Antibody Fv variants against a bacterial single-strand binding protein

The target is a bacterial single-strand binding protein: MKQEMMNINANLVAEPIFSSFEKDGETVEVVNFALVKKYGKGKEYINCAAYGEKVETAKDFVKGDLIHIFGYFKEREKDGKTYKNFLVKSYNKIEKKENKEEE

The starting Fv, numbered sequentially along each chain, is: VH: QVQLVQSGAEVKKPGASVKVSCKASGYTFTFFPMHWVRQAPGQGLEWMGRILPEEGNTKYAPRLQDRVTMTRDTSTSTVYMELSSLRSEDTAVYYCARTGDTTIAYWGQGTTVTVSS VL: DVVMTQSPLSLPVTLGQPASISCKSSQSLPRKRGKIFFNWFQQRPGQSPRRLIYWASKRDSGVPDRFSGSGSGTDFTLKISRVEAEDVGVYYCMQDSGPHGTFGQGTRLEIK

The predicted pose of the binder on its target:
Amino acid sequence: MKQEMMNINANLVAEPIFSSFEKDGETVEVVNFALVKKYGKGKEYINCAAYGEKVETAKDFVKGDLIHIFGYFKEREKDGKTYKNFLVKSYNKIEKKENKEEE
Amino acid sequence: QVQLVQSGAEVKKPGASVKVSCKASGYTFTFFPMHWVRQAPGQGLEWMGRILPEEGNTKYAPRLQDRVTMTRDTSTSTVYMELSSLRSEDTAVYYCARTGDTTIAYWGQGTTVTVSS
Amino acid sequence: DVVMTQSPLSLPVTLGQPASISCKSSQSLPRKRGKIFFNWFQQRPGQSPRRLIYWASKRDSGVPDRFSGSGSGTDFTLKISRVEAEDVGVYYCMQDSGPHGTFGQGTRLEIK
């Protein structure tokens, strides 16, 4: 079954969490972060994961940053609840263009 | 057993370009960023930029971004740094460096580039 | 860009005595809930740099416990509790938590 790739822009909830695990005797770096997107009076939280070299991109993320993510959702059920995780294929901080003034 | 083996010393004239290679072994090449750092004689370390080998994404130091290009060849597990429009101030030892624990950890042996008229 | 400023730039030390090197960043480095991307490197004469400390305070494998790192925000310190002859070299701090990595100027440690 093919996963639907999506592009989402949303704001970083808190600083990312960096960790690692071992696979086949080799360290794989991981970054986890949560984004929030508002819809009218409600909010949607998106739990994201990026792996390997991709973690480098998140090192300069700070709370509130506008982040573009590209990837797909992976759903699973645990104890009757649907759990979603967004598997990041690419992502970047969206920088506001400054008004030609240097800070 | 991470190994980073760099290409040999270069002597160049002002205005030329240089391309230094860094061959990686002992790990999965596409798992970790590769940085380039240089050191002019008697001077400190200067970060030049880094490349993400899987997708080829780069970031460069602002002072160098007009003249530096970093590339890779995943089939040979090799990264390249090319510096154009060379000046005498570009005389330096050039290092590739791989991350570990999300920070620079493993260094190549260095490549001396001498720019002289 | 984040400017990293080391002091002192030259540090003569009597063998067996402690040494302390300061590094100050021009901007606060992110640290909450995570790891500070701040490192210390040692470069012995004629050699490539070697990582000593990462995440501001974690000693790398094989680094003697007489080396310690501390700090957060803008102020970071490397300490050597008892300087040995093999510690001669130049010490660099580095940050890699912004869009571009930057190094301090280096501190030359010498035995007087």

Every structure and binding outcome here is computed, and none comes from measurement.

The first trial makes heavy-chain T30Y and P53S and light-chain F37Y in the starting Fv, our reference until a variant outranks it. Of the two, the reference is by far the better predicted binder. Heavy-chain T30 and P53 only graze target E53, whereas light-chain F37 rests against target F18 and K59. The variant cannot be placed reliably, and no single mutation can be blamed.

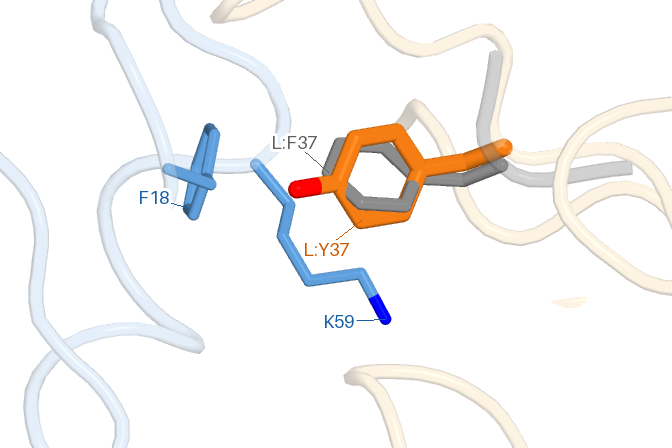
Light-chain F37Y overlaid on the reference pose, with the old side chain gray, the new one orange and target F18 and K59 blue. Here and below, any dashes link polar atoms that lie close in one sampled model; only those that persist from model to model count as bonds in the text.

The Fv bearing heavy-chain L52H with light-chain K32H and G98F is predicted to engage the target far less tightly than the reference. Heavy-chain L52 lies against target E53 and E56, light-chain K32 makes a backbone hydrogen bond to target E15, and light-chain G98 skims target D60. Rings may fit these places poorly, but there is no dependable variant pose to check.

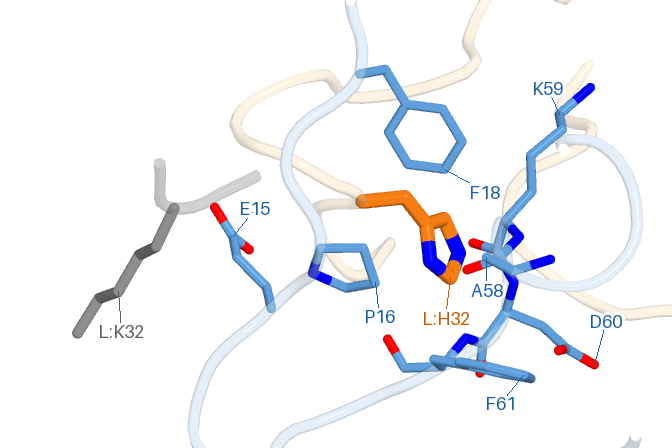
Light-chain K32H overlaid on the reference pose, near target E15, F18, K59 and F61.

With heavy-chain F32R, P33K and T102M, predicted binding appears greatly diminished. In the reference, F32 makes only glancing contact, P33 sits against target E53 and E56, and the T102 backbone hydrogen-bonds to target K59. Positive charge might seem to suit those glutamates, yet the variant finds no convincing pose.

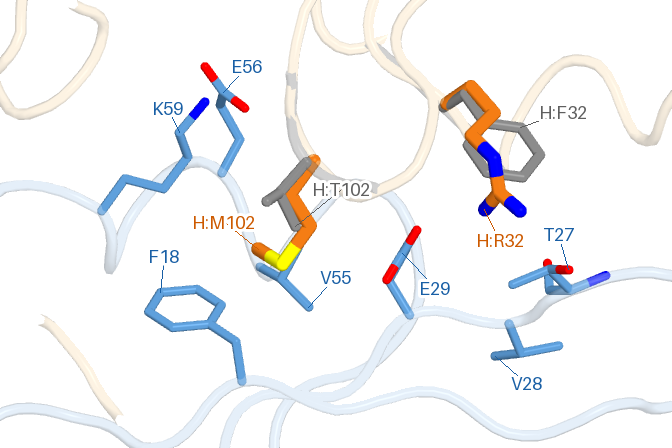
Heavy-chain T102M and F32R overlaid on the reference pose, with target F18, E29, E56 and K59.

The heavy-chain E54G variant shows better predicted binding and becomes the reference. The glutamate forms a salt bridge with target K54 but also presses against the like-charged target E53. Glycine keeps the backbone hydrogen bond to E53, and heavy-chain E55 takes over the bridge to K54. E55 now lies near target E53 itself, so the likely benefit is partial relief of acidic crowding.

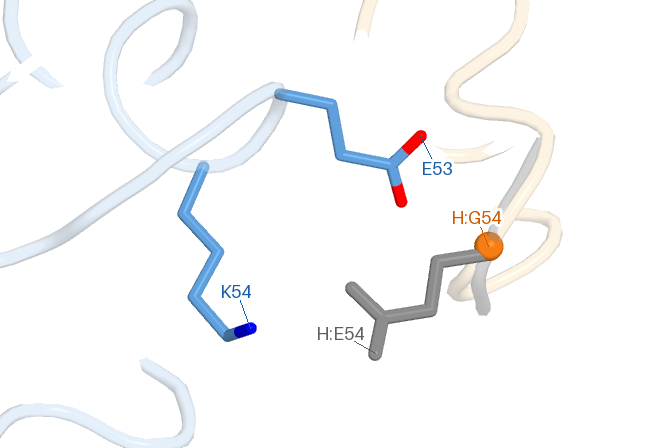
Heavy-chain E54G beside target E53 and K54.

Checked in silico, heavy-chain F31N, F32S and K59R look like an upgrade, and all are carried forward. N31 gives up the ring's packing against target E26 and V28 but retains the main-chain hydrogen bond with target E53. S32 remains peripheral, and R59 preserves the salt bridge to target D60. Arginine may pair better with that carboxylate, though the contacts do not really explain the gain.

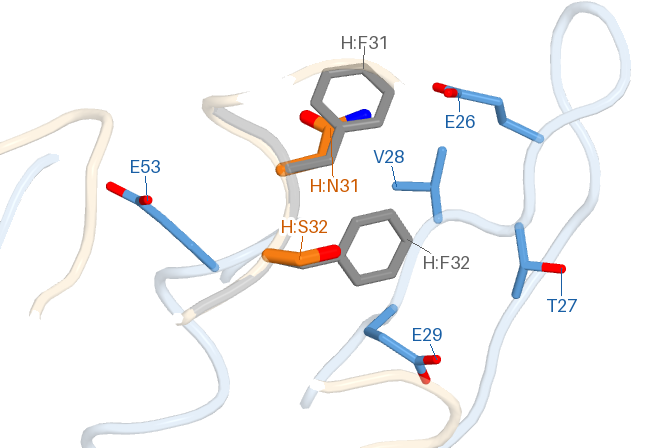
Heavy-chain F31N and F32S with target E26, V28, E29 and E53.

Between the reference and a variant with heavy-chain N31T and P33R plus light-chain K35F, the reference is the much better predicted binder. Heavy-chain R33 forms salt bridges with target E29 and E56, but approaches the positive target K59, and the pose shifts. Heavy-chain T31 loses the hydrogen bond with target E53, and light-chain F35 loses the one to the target F18 backbone. Heavy-chain E55 and D101 also lose their bonds to target K54 and E29. The new bridges apparently cannot cover these losses.

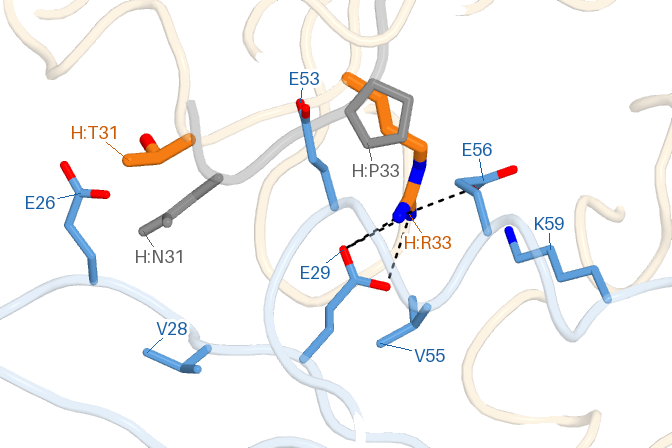
Heavy-chain P33R and N31T with target E26, E29, E53, E56 and K59.

The Fv bearing heavy-chain T102F is expected to bind about as tightly as the reference, which stays in place. Threonine packs against target E29, while phenylalanine also reaches target F18, S19 and V55 and adds a backbone hydrogen bond to E29. Meanwhile light-chain K32 stops packing against target E15, which may offset the broader contact.

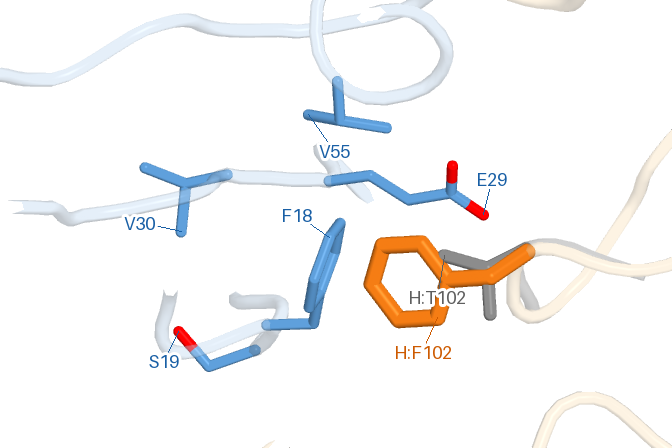
Heavy-chain T102F among target F18, S19, E29 and V55.

In the presence of light-chain F37Q, modelled binding appears sharply reduced. The phenyl ring lies against target F18 and K59, and with glutamine no reliable pose emerges. Since this mutation stands alone, it suggests that a flexible polar amide cannot replace a flat hydrophobic face against an aromatic ring and a lysine's aliphatic stem.

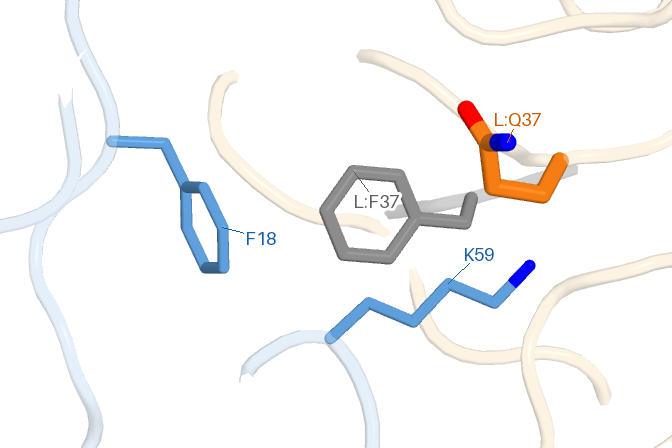
Light-chain F37Q beside target F18 and K59.

The variant combining heavy-chain S32P with light-chain R33Y and F37I shows far poorer predicted binding. Its placement is uncertain, so we have only the old contacts: heavy-chain S32 brushes target E53, light-chain R33 leans on target I17, and light-chain F37 covers target F18 and K59. Losing that ring again is a plausible cause, although proline could also distort heavy-chain CDR1.

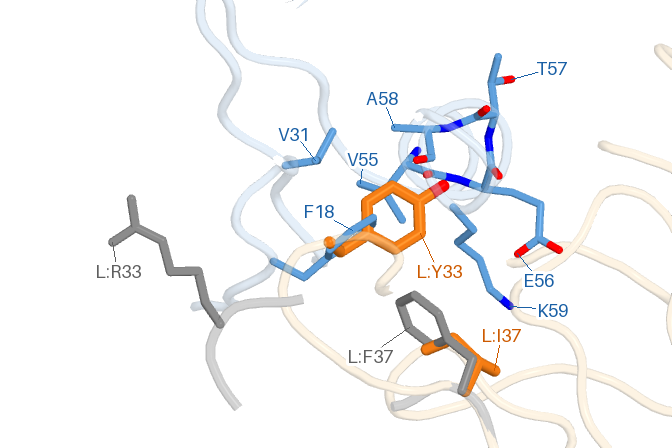
Light-chain R33Y and F37I overlaid on the reference pose, with target F18, V55, E56 and K59.

Heavy-chain P33K and P53K with light-chain P99N look, by computation, like a severe downgrade. Heavy-chain P33 nestles against target E53 and E56, while heavy-chain P53 and light-chain P99 scarcely reach target E53 and D60, respectively. The variant has no trustworthy pose. Removing prolines may loosen the loops, and every replacement of P33 so far has fared badly, though always alongside other mutations.

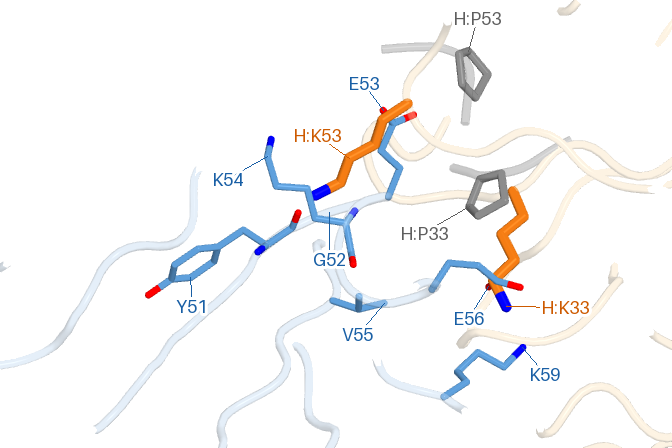
Heavy-chain P33K and P53K overlaid on the reference pose, near target E53, K54 and E56.

Set against heavy-chain T102I with light-chain R31Y and K35Q, the reference is the better predicted binder. Heavy-chain I102 adds packing against target F18 and V55, and light-chain Q35 keeps the hydrogen bond to the F18 backbone while packing against that residue. However, light-chain Y31 loses a faint contact with target E15, heavy-chain E55 its bridge to target K54, and light-chain K32 its hydrogen bond to the target F61 backbone. Those polar losses may outweigh the extra packing.

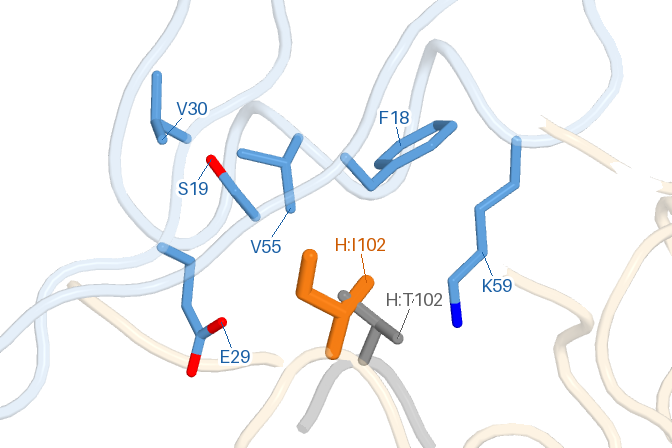
Heavy-chain T102I among target F18, E29, V55 and K59.

The Fv carrying heavy-chain N31D is predicted to hold the target less tightly than the reference does. Aspartate keeps the main-chain hydrogen bond with target E53 but puts a negative charge beside target E26. Hydrogen bonds involving backbone atoms disappear between heavy-chain T28 and target E26, heavy-chain D101 and target E29, and light-chain K35 and target F18. With side-chain shape nearly unchanged, repulsion is the likely cause.

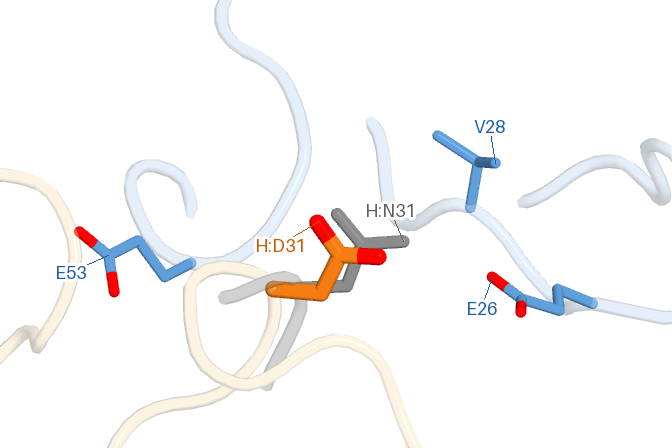
Heavy-chain N31D with target E26, V28 and E53.

With heavy-chain H35L, computed binding appears much diminished. Histidine only grazes target E56, and leucine makes no consistent contact. Elsewhere in the heavy chain, N31 gains a hydrogen bond to target E26 and D101 a salt bridge to target K59, but E55 loses its bridge to target K54 and T102 its hold on target E29 and K59. This rearrangement suggests that H35 supports the surrounding loops.

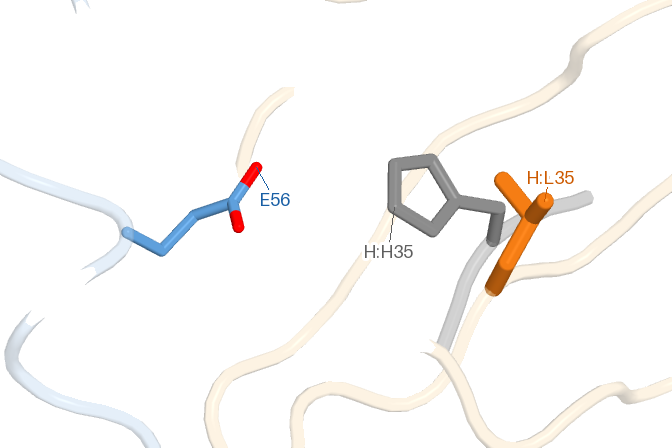
Heavy-chain H35L near target E56.

The heavy-chain R50E variant shows much poorer predicted binding. Arginine lies against target E56, whereas the glutamate ends up just brushing target A14 in a different pose. Reversing the charge beside E56 probably makes the original arrangement unfavorable.

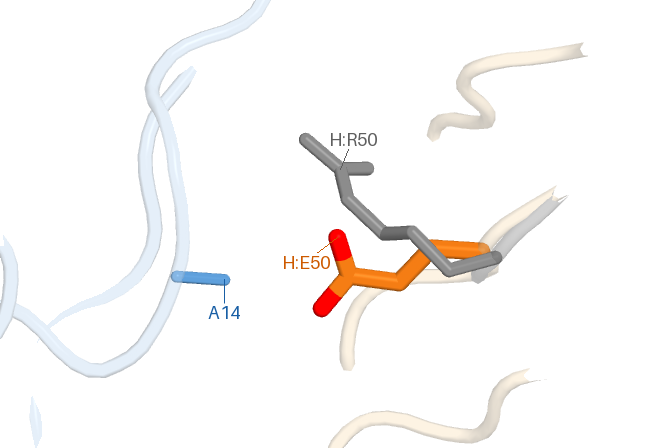
Heavy-chain R50E near target A14, with the reference Fv overlaid on the new pose.

In silico, heavy-chain N31F, S32F and T102F look like an upgrade, and this variant becomes the reference. The first two mutations restore the starting residues: F31 packs against target E26 while keeping the main-chain bond with target E53, and F32 now meets target E29. F102 spreads over target F18, S19, E29 and V55. Because T102F alone makes little difference, the rings may cooperate around E29, but their individual shares are unresolved.

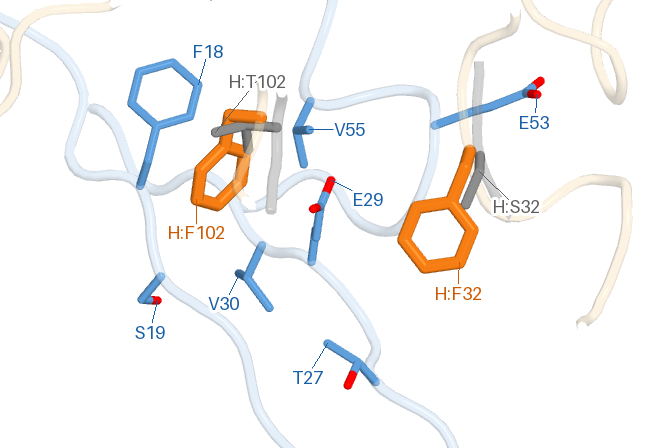
Heavy-chain T102F and S32F with target F18, S19, E29 and V55.

Of the new reference and a variant with heavy-chain T28Y plus light-chain R31N and D96Y, the better predicted binder is the reference. Heavy-chain Y28 trades hydrogen bonding to target E26 for packing, and light-chain N31 loses a slight touch on target E15. Light-chain Y96 replaces a like-charge approach to target E56 with a hydrogen bond and packing, but sacrifices the salt bridge to target K59. Heavy-chain E55 also loses its bridge to target K54. The added aromatic contact seems insufficient to repay these losses.

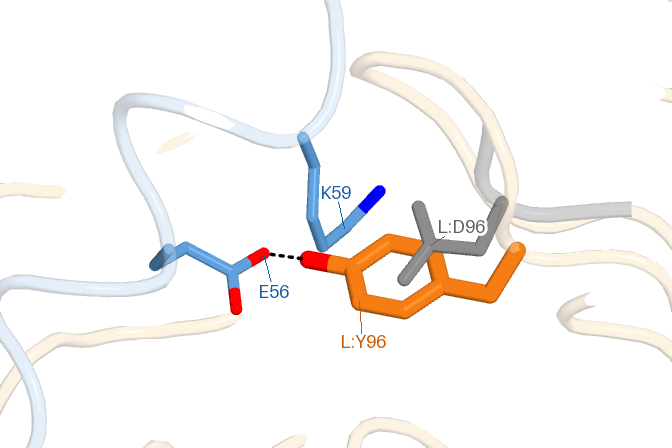
Light-chain D96Y beside target E56 and K59.

The best design overall, predicted to bind far better than the start, differs from it by heavy-chain E54G, K59R and T102F: VH: QVQLVQSGAEVKKPGASVKVSCKASGYTFTFFPMHWVRQAPGQGLEWMGRILPGEGNTRYAPRLQDRVTMTRDTSTSTVYMELSSLRSEDTAVYYCARTGDFTIAYWGQGTTVTVSS VL: DVVMTQSPLSLPVTLGQPASISCKSSQSLPRKRGKIFFNWFQQRPGQSPRRLIYWASKRDSGVPDRFSGSGSGTDFTLKISRVEAEDVGVYYCMQDSGPHGTFGQGTRLEIK

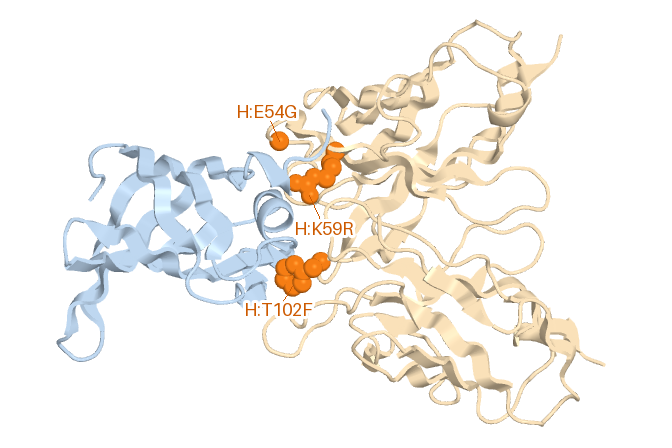
The whole final complex, with the target pale blue, the Fv pale orange and side chains that differ from the start as orange spheres.

The predictions favor an Fv that combines aromatic packing with well-placed charges. Around target F18 and K59, they favor phenylalanine at light-chain 37 and, less certainly, a salt-bridging aspartate at light-chain 96, with light-chain K32 and R33 reaching target E15 and I17. Along the target strand from E26 to E29, they favor hydrogen bonding from heavy-chain T28 and phenylalanines at heavy-chain 31, 32 and 102 taken together.

At the target helix bearing E53 and E56, the preferred heavy chain packs with P33 and L52, has glycine at 54 and keeps H35 despite its slight contact. Heavy-chain R50, E55 and R59 pair with target E56, K54 and D60, respectively.

The predictions argue against acids at heavy-chain 31, 50 or 54, which face target glutamates, against leucine at heavy-chain 35, and against glutamine at light-chain 37. On evidence from combined mutations only, they also discourage long basic side chains at heavy-chain 33 and trading established salt bridges or hydrogen bonds for extra bulk.